Side-chain variants of a nanobody against a Bacteroidales DUF3791 protein

The starting design is a 116-residue nanobody (VHH), modelled with all three CDRs and a little of its framework against a largely helical surface of the target, a DUF3791 domain-containing protein from Bacteroidales. All structures and binding effects here are computed rather than measured. Residues are numbered sequentially along each chain, not by an antibody scheme.

Target sequence: MTQDIQFQIECLATELTEMLMAEYDWDIRHALDELYSSTTFAKLNDPECGLYYQGAVYIFQFLKSEIETGKIA

Starting design: QLQLVESGGGLVQAGGSMRLSCAASGSISGWVMGWHRQAPGKQRELVAAIANDGTYYDDSVKGRFTISRDNTKNTVYLQMNSLKVEDTAVYYCARIAGFGPNYAYWGQGTQVTVSS

Backbone model:
């Protein structure tokens, strides 16, 4: 379970990185820096939040909101 | 647990070339892979990275270094051309997922020394 959850989070982080690159025309470095400094990613790693059960498209909406407004929707 | 092993480092004269290899114990397909370096007394810095849709290079190495990978061999490469003394460092391969506190997998590093 914990190893499966960690693997899922790693897959989501990779997908979100690529989605940031495509959405904002960022290079890999910028996308990684934004992802890993975000509150959205902190919540993705929070086992009490359960966000890692959702798909990358759903999670990305929170990340976009955070980037564009400073608030998670 | 994924293991990464770097090789190909050594001593080279300025202006020379060197190719580093990073052999992974598991699949690297679909992941973001990168090369970092750490010079004595400095922090480890990202030098190059490769994803499905592109590559990244630090400004200090653009045009001189090329990252590539062979998914059938689970190996990542760093071709370093026109080497400078300031490129001297320990070079580390990484799977870049969880960068920072959650960064999952590092190699042991390979020393590159560029003499003038």
């Amino acid at each position: 379970m914990t190893q499966d959850i960690q693997f899922q989070i790693e897959c989501l982080a990779t997908e979100l990185t690529e989605m940031l690159m495509a959405e904002y025309d960022w290079d890999i470095r910028h996308a990684l820096d934004e992802l890993y400094s975000s509150t959205t990613f902190a919540k993705l790693n929070d086992p009490e939040c359960g966000l890692y059960y959702q798909g990358a498209v759903y999670i990305f909406q929170f990340l976009k909101s955070e980037i564009e407004t400073g608030k998670i929707a | 647990q994924l293991q990464l092993v770097e090789s190909g480092g050594g001593l080279v004269q300025a202006g020379g070339s060197m190719r580093l290899s990073c052999a992974a114990s598991g699949s690297i397909s679909g992941w973001v892979m990168g090369w970092h370096r750490q010079a004595p007394g400095k922090q480890r810095e990202l030098v190059a990275a490769i994803a499905n849709d592109g590559t990244y290079y630090d400004d200090s190495v653009k045009g001189r270094f090329t990252i590539s990978r062979d998914n059938t061999k689970n190996t990542v490469y760093l071709q370093m051309n026109s080497l400078k003394v300031e490129d001297t460092a320990v070079y580390y391969c990484a799977r870049i997922a969880g960068f920072g506190p959650n960064y999952a997998y590092w190699g042991q590093g390979t020393q590159v020394t560029v003499s003038s």

Around the target's E10, binder R95 forms a salt bridge, binder Y105 rests against the glutamate, and binder W31 lies across target F7, E10, C11 and T14. At another patch, binder Y56 covers target D27, I28 and R29, with binder A49 and A51 against I28 and framework L46 against R29. Binder N52 hydrogen-bonds to target E18, binder I96 meets target L32, and the backbone of binder G98 hydrogen-bonds to target Y36.

Round 1 makes Y56->L in the binder's CDR2, and it ranks worse than the start. The tyrosine spans target D27, I28 and R29, whereas the leucine variant cannot be placed reliably. A broad ring may suit this stretch better than a short, branched chain.

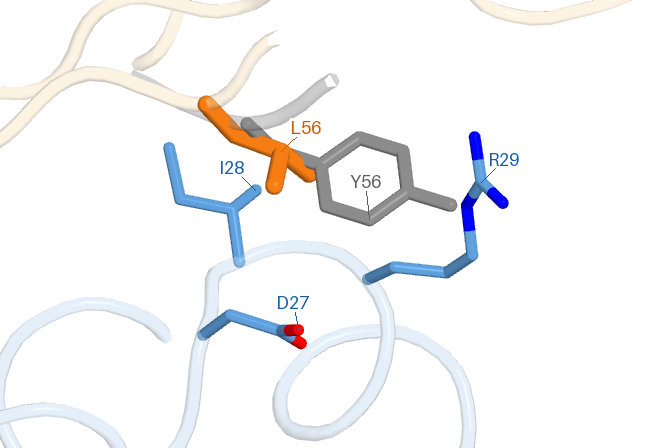
Y56->L beside target D27, I28 and R29, with the old side chain gray, the new one orange and target residues blue. Dashes in these pictures mark polar contacts in a single prediction; the text goes by what most predictions agree on, which may be fewer bonds.

In round 2, W31->Y in CDR1 is disfavored by the calculation. No dependable complex emerges, so any reason is an inference: tyrosine is still aromatic, but may be too small to reach from target F7 to T14 as tryptophan does.

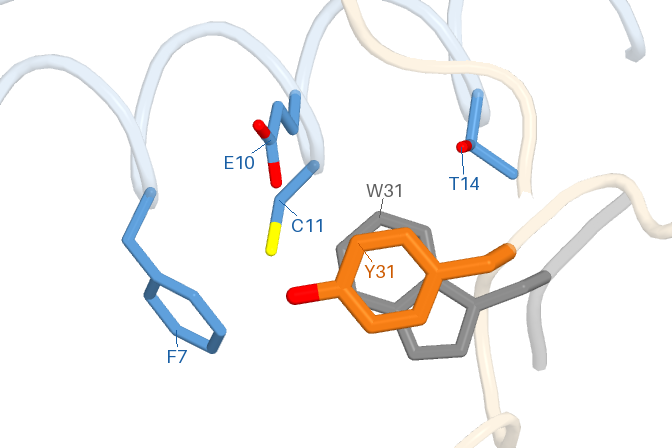
W31->Y with target F7, E10, C11 and T14.

Round 3 tries W31->K, and computed binding goes down. Lysine could in principle pair with target E10, but the binder's placement becomes uncertain. A positive charge apparently cannot replace the flat surface that tryptophan lays on this helix.

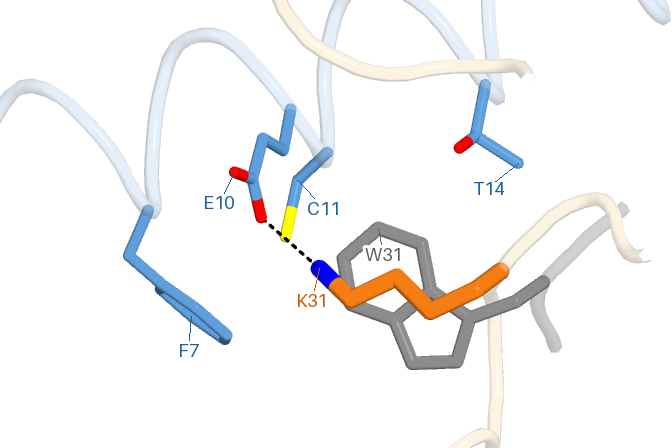
W31->K with target F7, E10, C11 and T14.

Round 4, G98->W in CDR3, is computed to be unfavorable. Glycine brings its backbone close enough to bond with target Y36, and a bulky indole may crowd that approach, though the variant's structure is too uncertain to confirm it.

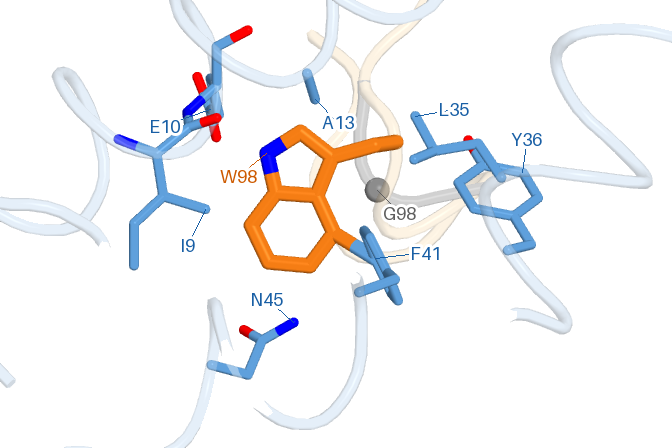
G98->W amid target residues including E10, A13, Y36 and F41.

In round 5, R95->H in CDR3 is predicted to diminish binding. The variant has no trustworthy fit to inspect. Histidine is shorter than arginine and mostly neutral, so it probably cannot sustain the salt bridge to target E10.

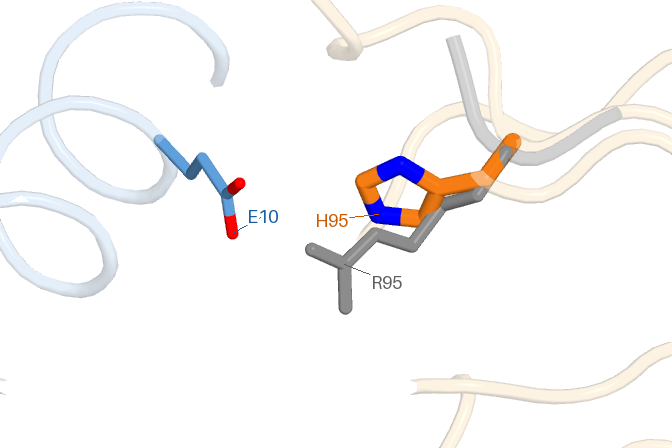
R95->H beside target E10.

Round 6 tests R95->N, which also ranks worse. The binding geometry is again unresolved, but asparagine likewise lacks the reach and charge that arginine offers target E10.

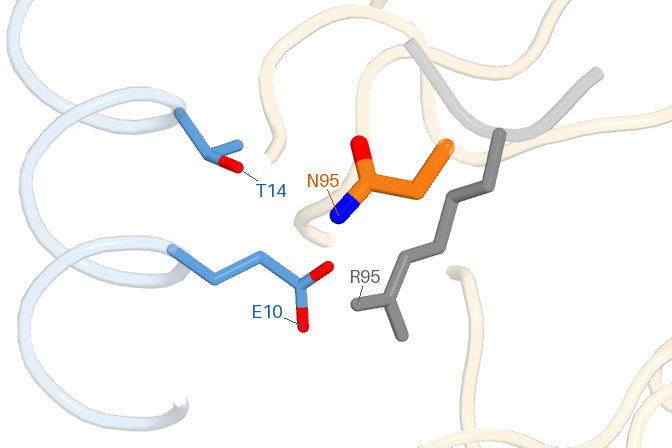
R95->N beside target E10 and T14.

With W31->D in round 7, computed binding goes down. The complex is not modelled with confidence. Aspartate gives up the ring's coverage of target F7, C11 and T14, and its charge may also repel target E10. The start remains the best design so far.

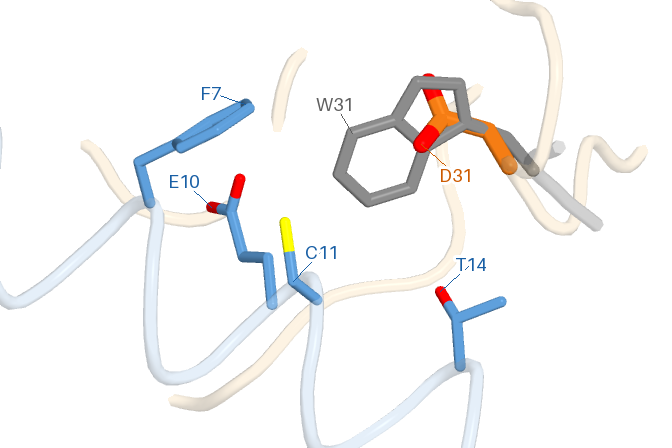
W31->D with target F7, E10, C11 and T14.

Round 8 makes A51->L in CDR2, and it is favored by the calculation. Alanine reaches only target I28, while leucine keeps that contact and extends to target E18. The larger hydrophobic side chain plausibly fills spare room between the isoleucine and the glutamate's carbon stem. The mutation is carried forward.

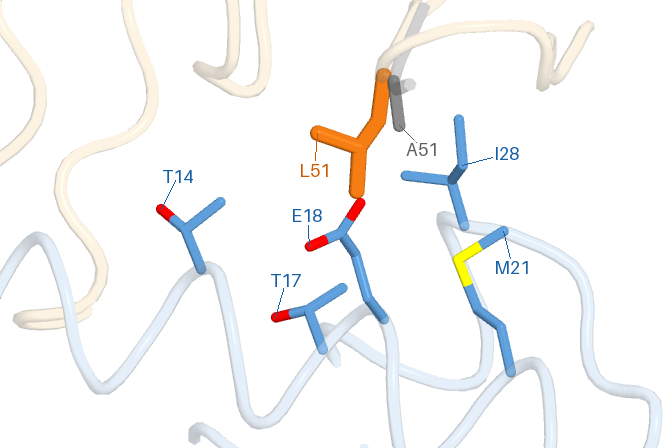
A51->L among target T14, T17, E18, M21 and I28.

In round 9, F99->A in CDR3 leaves computed binding about level with the best design so far. Phenylalanine lies against target M1, Q6, I9 and N45, whereas alanine only grazes that area. The contacts do not explain why removing the ring costs so little. F99 stays.

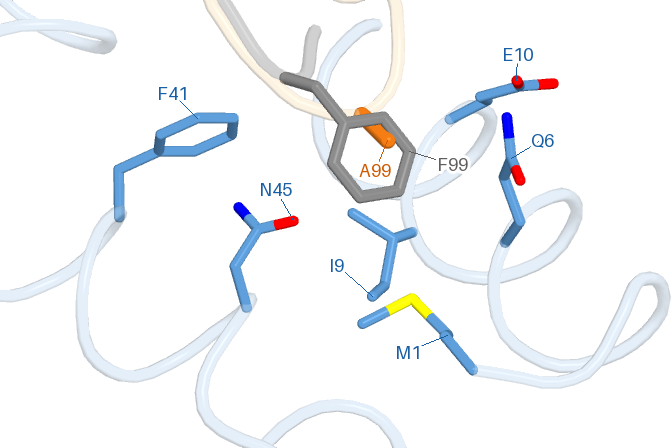
F99->A with target M1, Q6, I9, E10, F41 and N45.

Round 10, G54->R in CDR2, is predicted to boost binding. Glycine makes only glancing contact with target I28, but arginine settles against target M21. No salt bridge is seen, so the benefit may come from laying a long side chain along the methionine. R54 joins L51 in the best design so far.

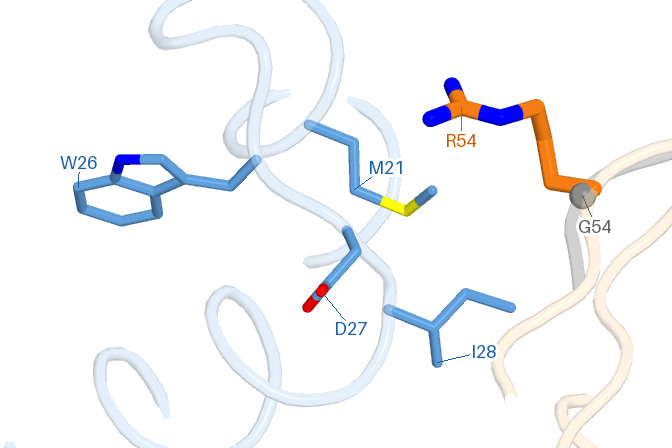
G54->R near target M21, W26, D27 and I28.

Round 11 tries G98->V, and it ranks far worse. Valine contacts target E10 and A13, but the backbone hydrogen bond to target Y36 disappears. Together with the tryptophan result, this suggests that the loop needs glycine's small size or backbone freedom here.

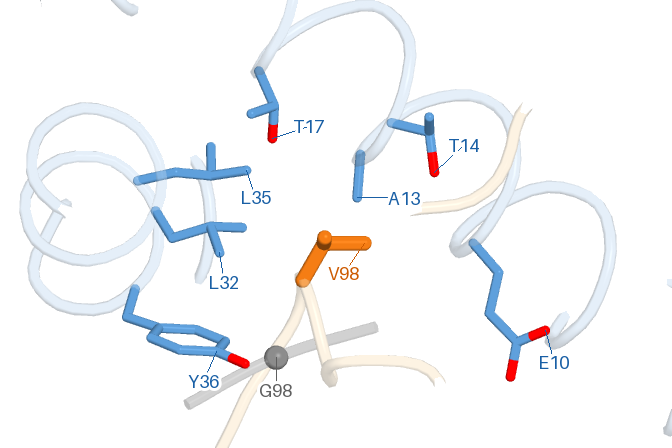
G98->V amid target residues including E10, A13 and Y36.

In round 12, R54->L is computed to be unfavorable. Leucine meets target M21 just as arginine does, so the contacts leave the difference unexplained. Arginine's length, or its charge in the vicinity of target D27, might matter. R54 is kept.

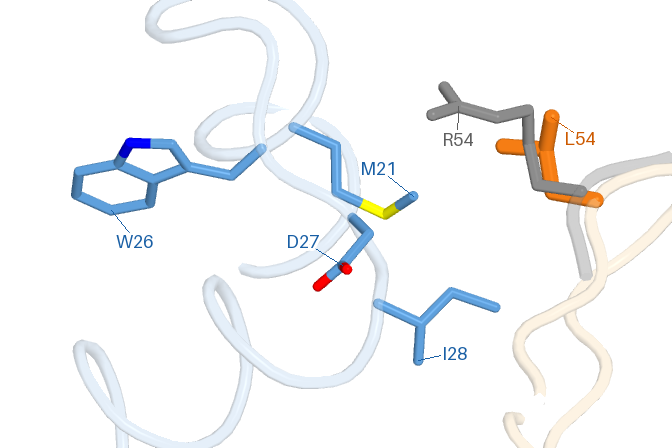
R54->L near target M21, W26, D27 and I28.

Round 13 makes F99->G, which ranks about the same. In the model of the best design so far, the ring has shifted and only brushes target D33 and Y36. Glycine sits lightly by target Q6 and E10, while binder Y103 gains contact with target Y36. This part of CDR3 seems able to adopt different arrangements at little cost. The mutation is not retained.

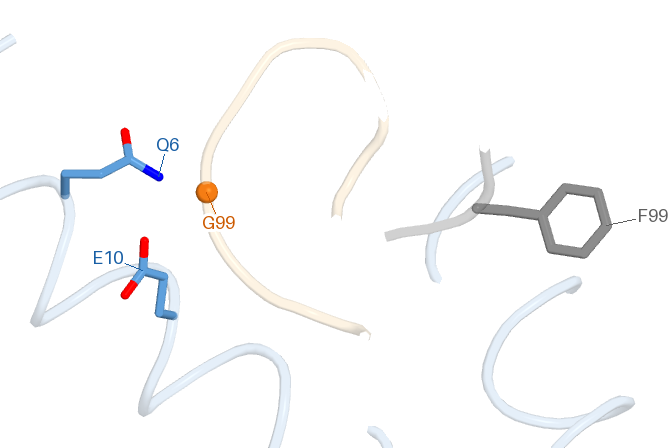
F99->G near target Q6 and E10, with the old binder laid onto the new pose.

Round 14 repeats R95->N, now alongside L51 and R54, and computed binding goes down sharply. The salt bridge to target E10 is lost, and asparagine finds no stable partner. Binder I96 gains a backbone hydrogen bond to target Y36, apparently too little to offset the missing charge pair.

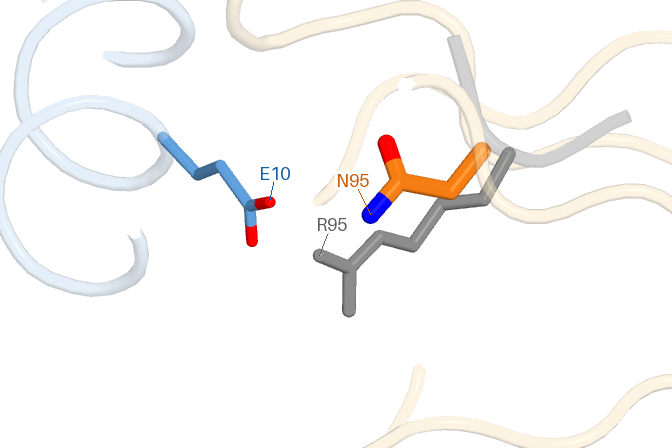
R95->N beside target E10.

Round 15 repeats Y56->L on the same background, and the calculation strongly disfavors it. Leucine still touches target D27, I28 and R29, so a change of partners is not the cause. Tyrosine's flat ring and hydroxyl probably complement this partly charged surface more closely.

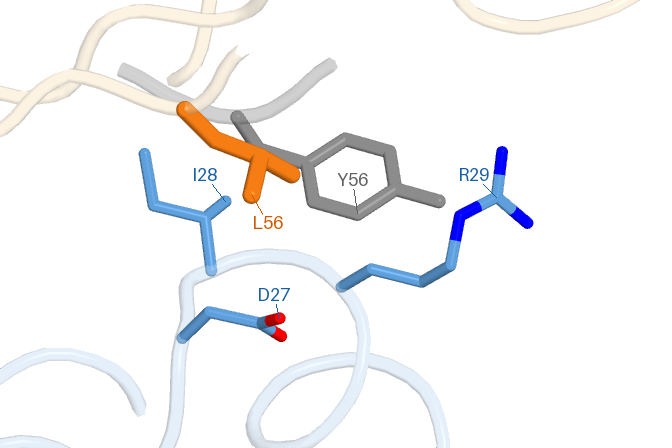
Y56->L beside target D27, I28 and R29.

In round 16, A97->L in CDR3 ranks better. Alanine rests against target E10, whereas leucine nestles among target A13, L32 and Y36 and keeps this position's backbone hydrogen bond to Y36. The surrounding loop adjusts: binder G98 loses its own bond to Y36, binder F99 gains contact with E10, and binder Y103 lies against target Y36 and F41. Burying leucine in a hydrophobic patch is a likely reason for the gain, perhaps helped by those shifts. L97 is carried forward.

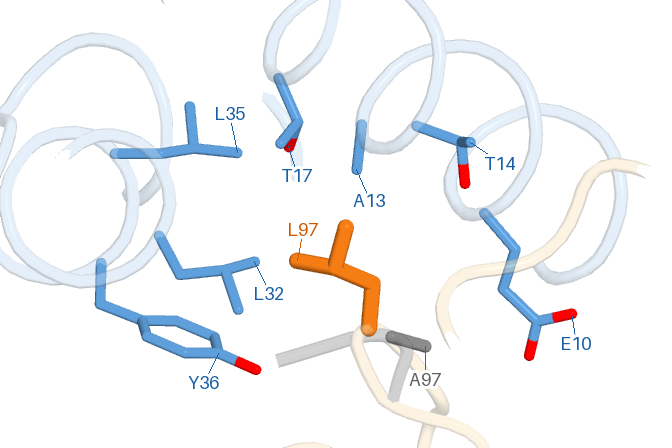
A97->L amid target residues including E10, A13, L32 and Y36.

Round 17 tests F99->H, which is predicted to diminish binding greatly. Phenylalanine now lies against target M1, Q6, I9 and E10, while histidine goes to target Y36 instead. Binder L97 loses its packing with target A13, L32 and Y36 and contacts E10. Since alanine and glycine are tolerated at 99 in earlier designs, the penalty may reflect a rearranged loop that unseats L97 more than the loss of phenylalanine itself.

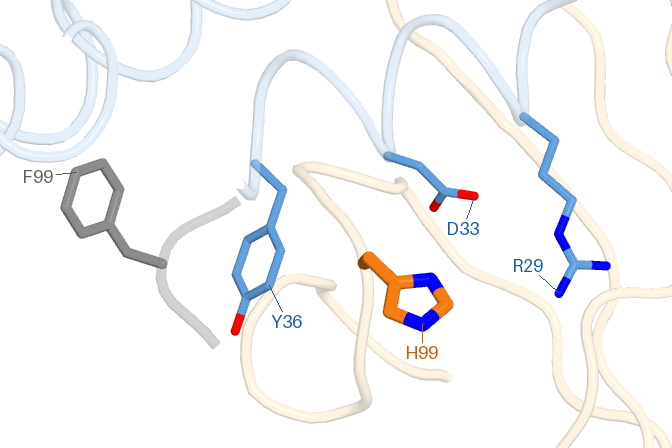
F99->H near target R29, D33 and Y36, with the old binder laid onto the new pose.

The best design overall is that of round 16, carrying A51->L, G54->R and A97->L. It ranks far better than the start, and its interface is predicted with confidence.

Final design: QLQLVESGGGLVQAGGSMRLSCAASGSISGWVMGWHRQAPGKQRELVAAILNDRTYYDDSVKGRFTISRDNTKNTVYLQMNSLKVEDTAVYYCARILGFGPNYAYWGQGTQVTVSS

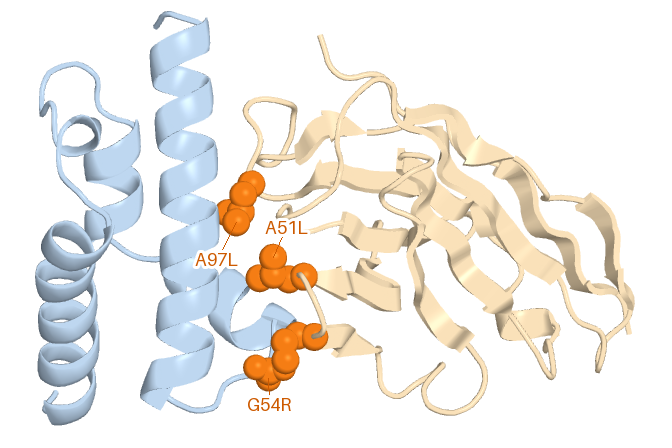
The whole final complex, with the target pale blue, the binder pale orange and the side chains that differ from the start as orange spheres.

Against this target, the predictions favor a binder that holds both the helix around target E10 and the patch around target I28. On the binder, that means tryptophan at 31 for broad coverage, arginine at 95 for the salt bridge to E10, and tyrosine at 56, which in the final model also hydrogen-bonds to target R29. They favor leucine over alanine at 51, against target E18 and I28, and at 97, against target A13, L32 and Y36, along with arginine at 54 beside target M21. Binder N52, Y103 and Y105 supply hydrogen bonds, and L46, A49 and I96 add packing, though none of these is tested by mutation.

The predictions disfavor tyrosine, lysine or aspartate at binder position 31, shorter neutral residues at 95, leucine at 54 or 56, and valine or tryptophan in place of G98. Position 99 tolerates small residues before L97 is present, but histidine there is strongly disfavored alongside L97, so any change in this loop is worth checking for whether the leucine stays seated.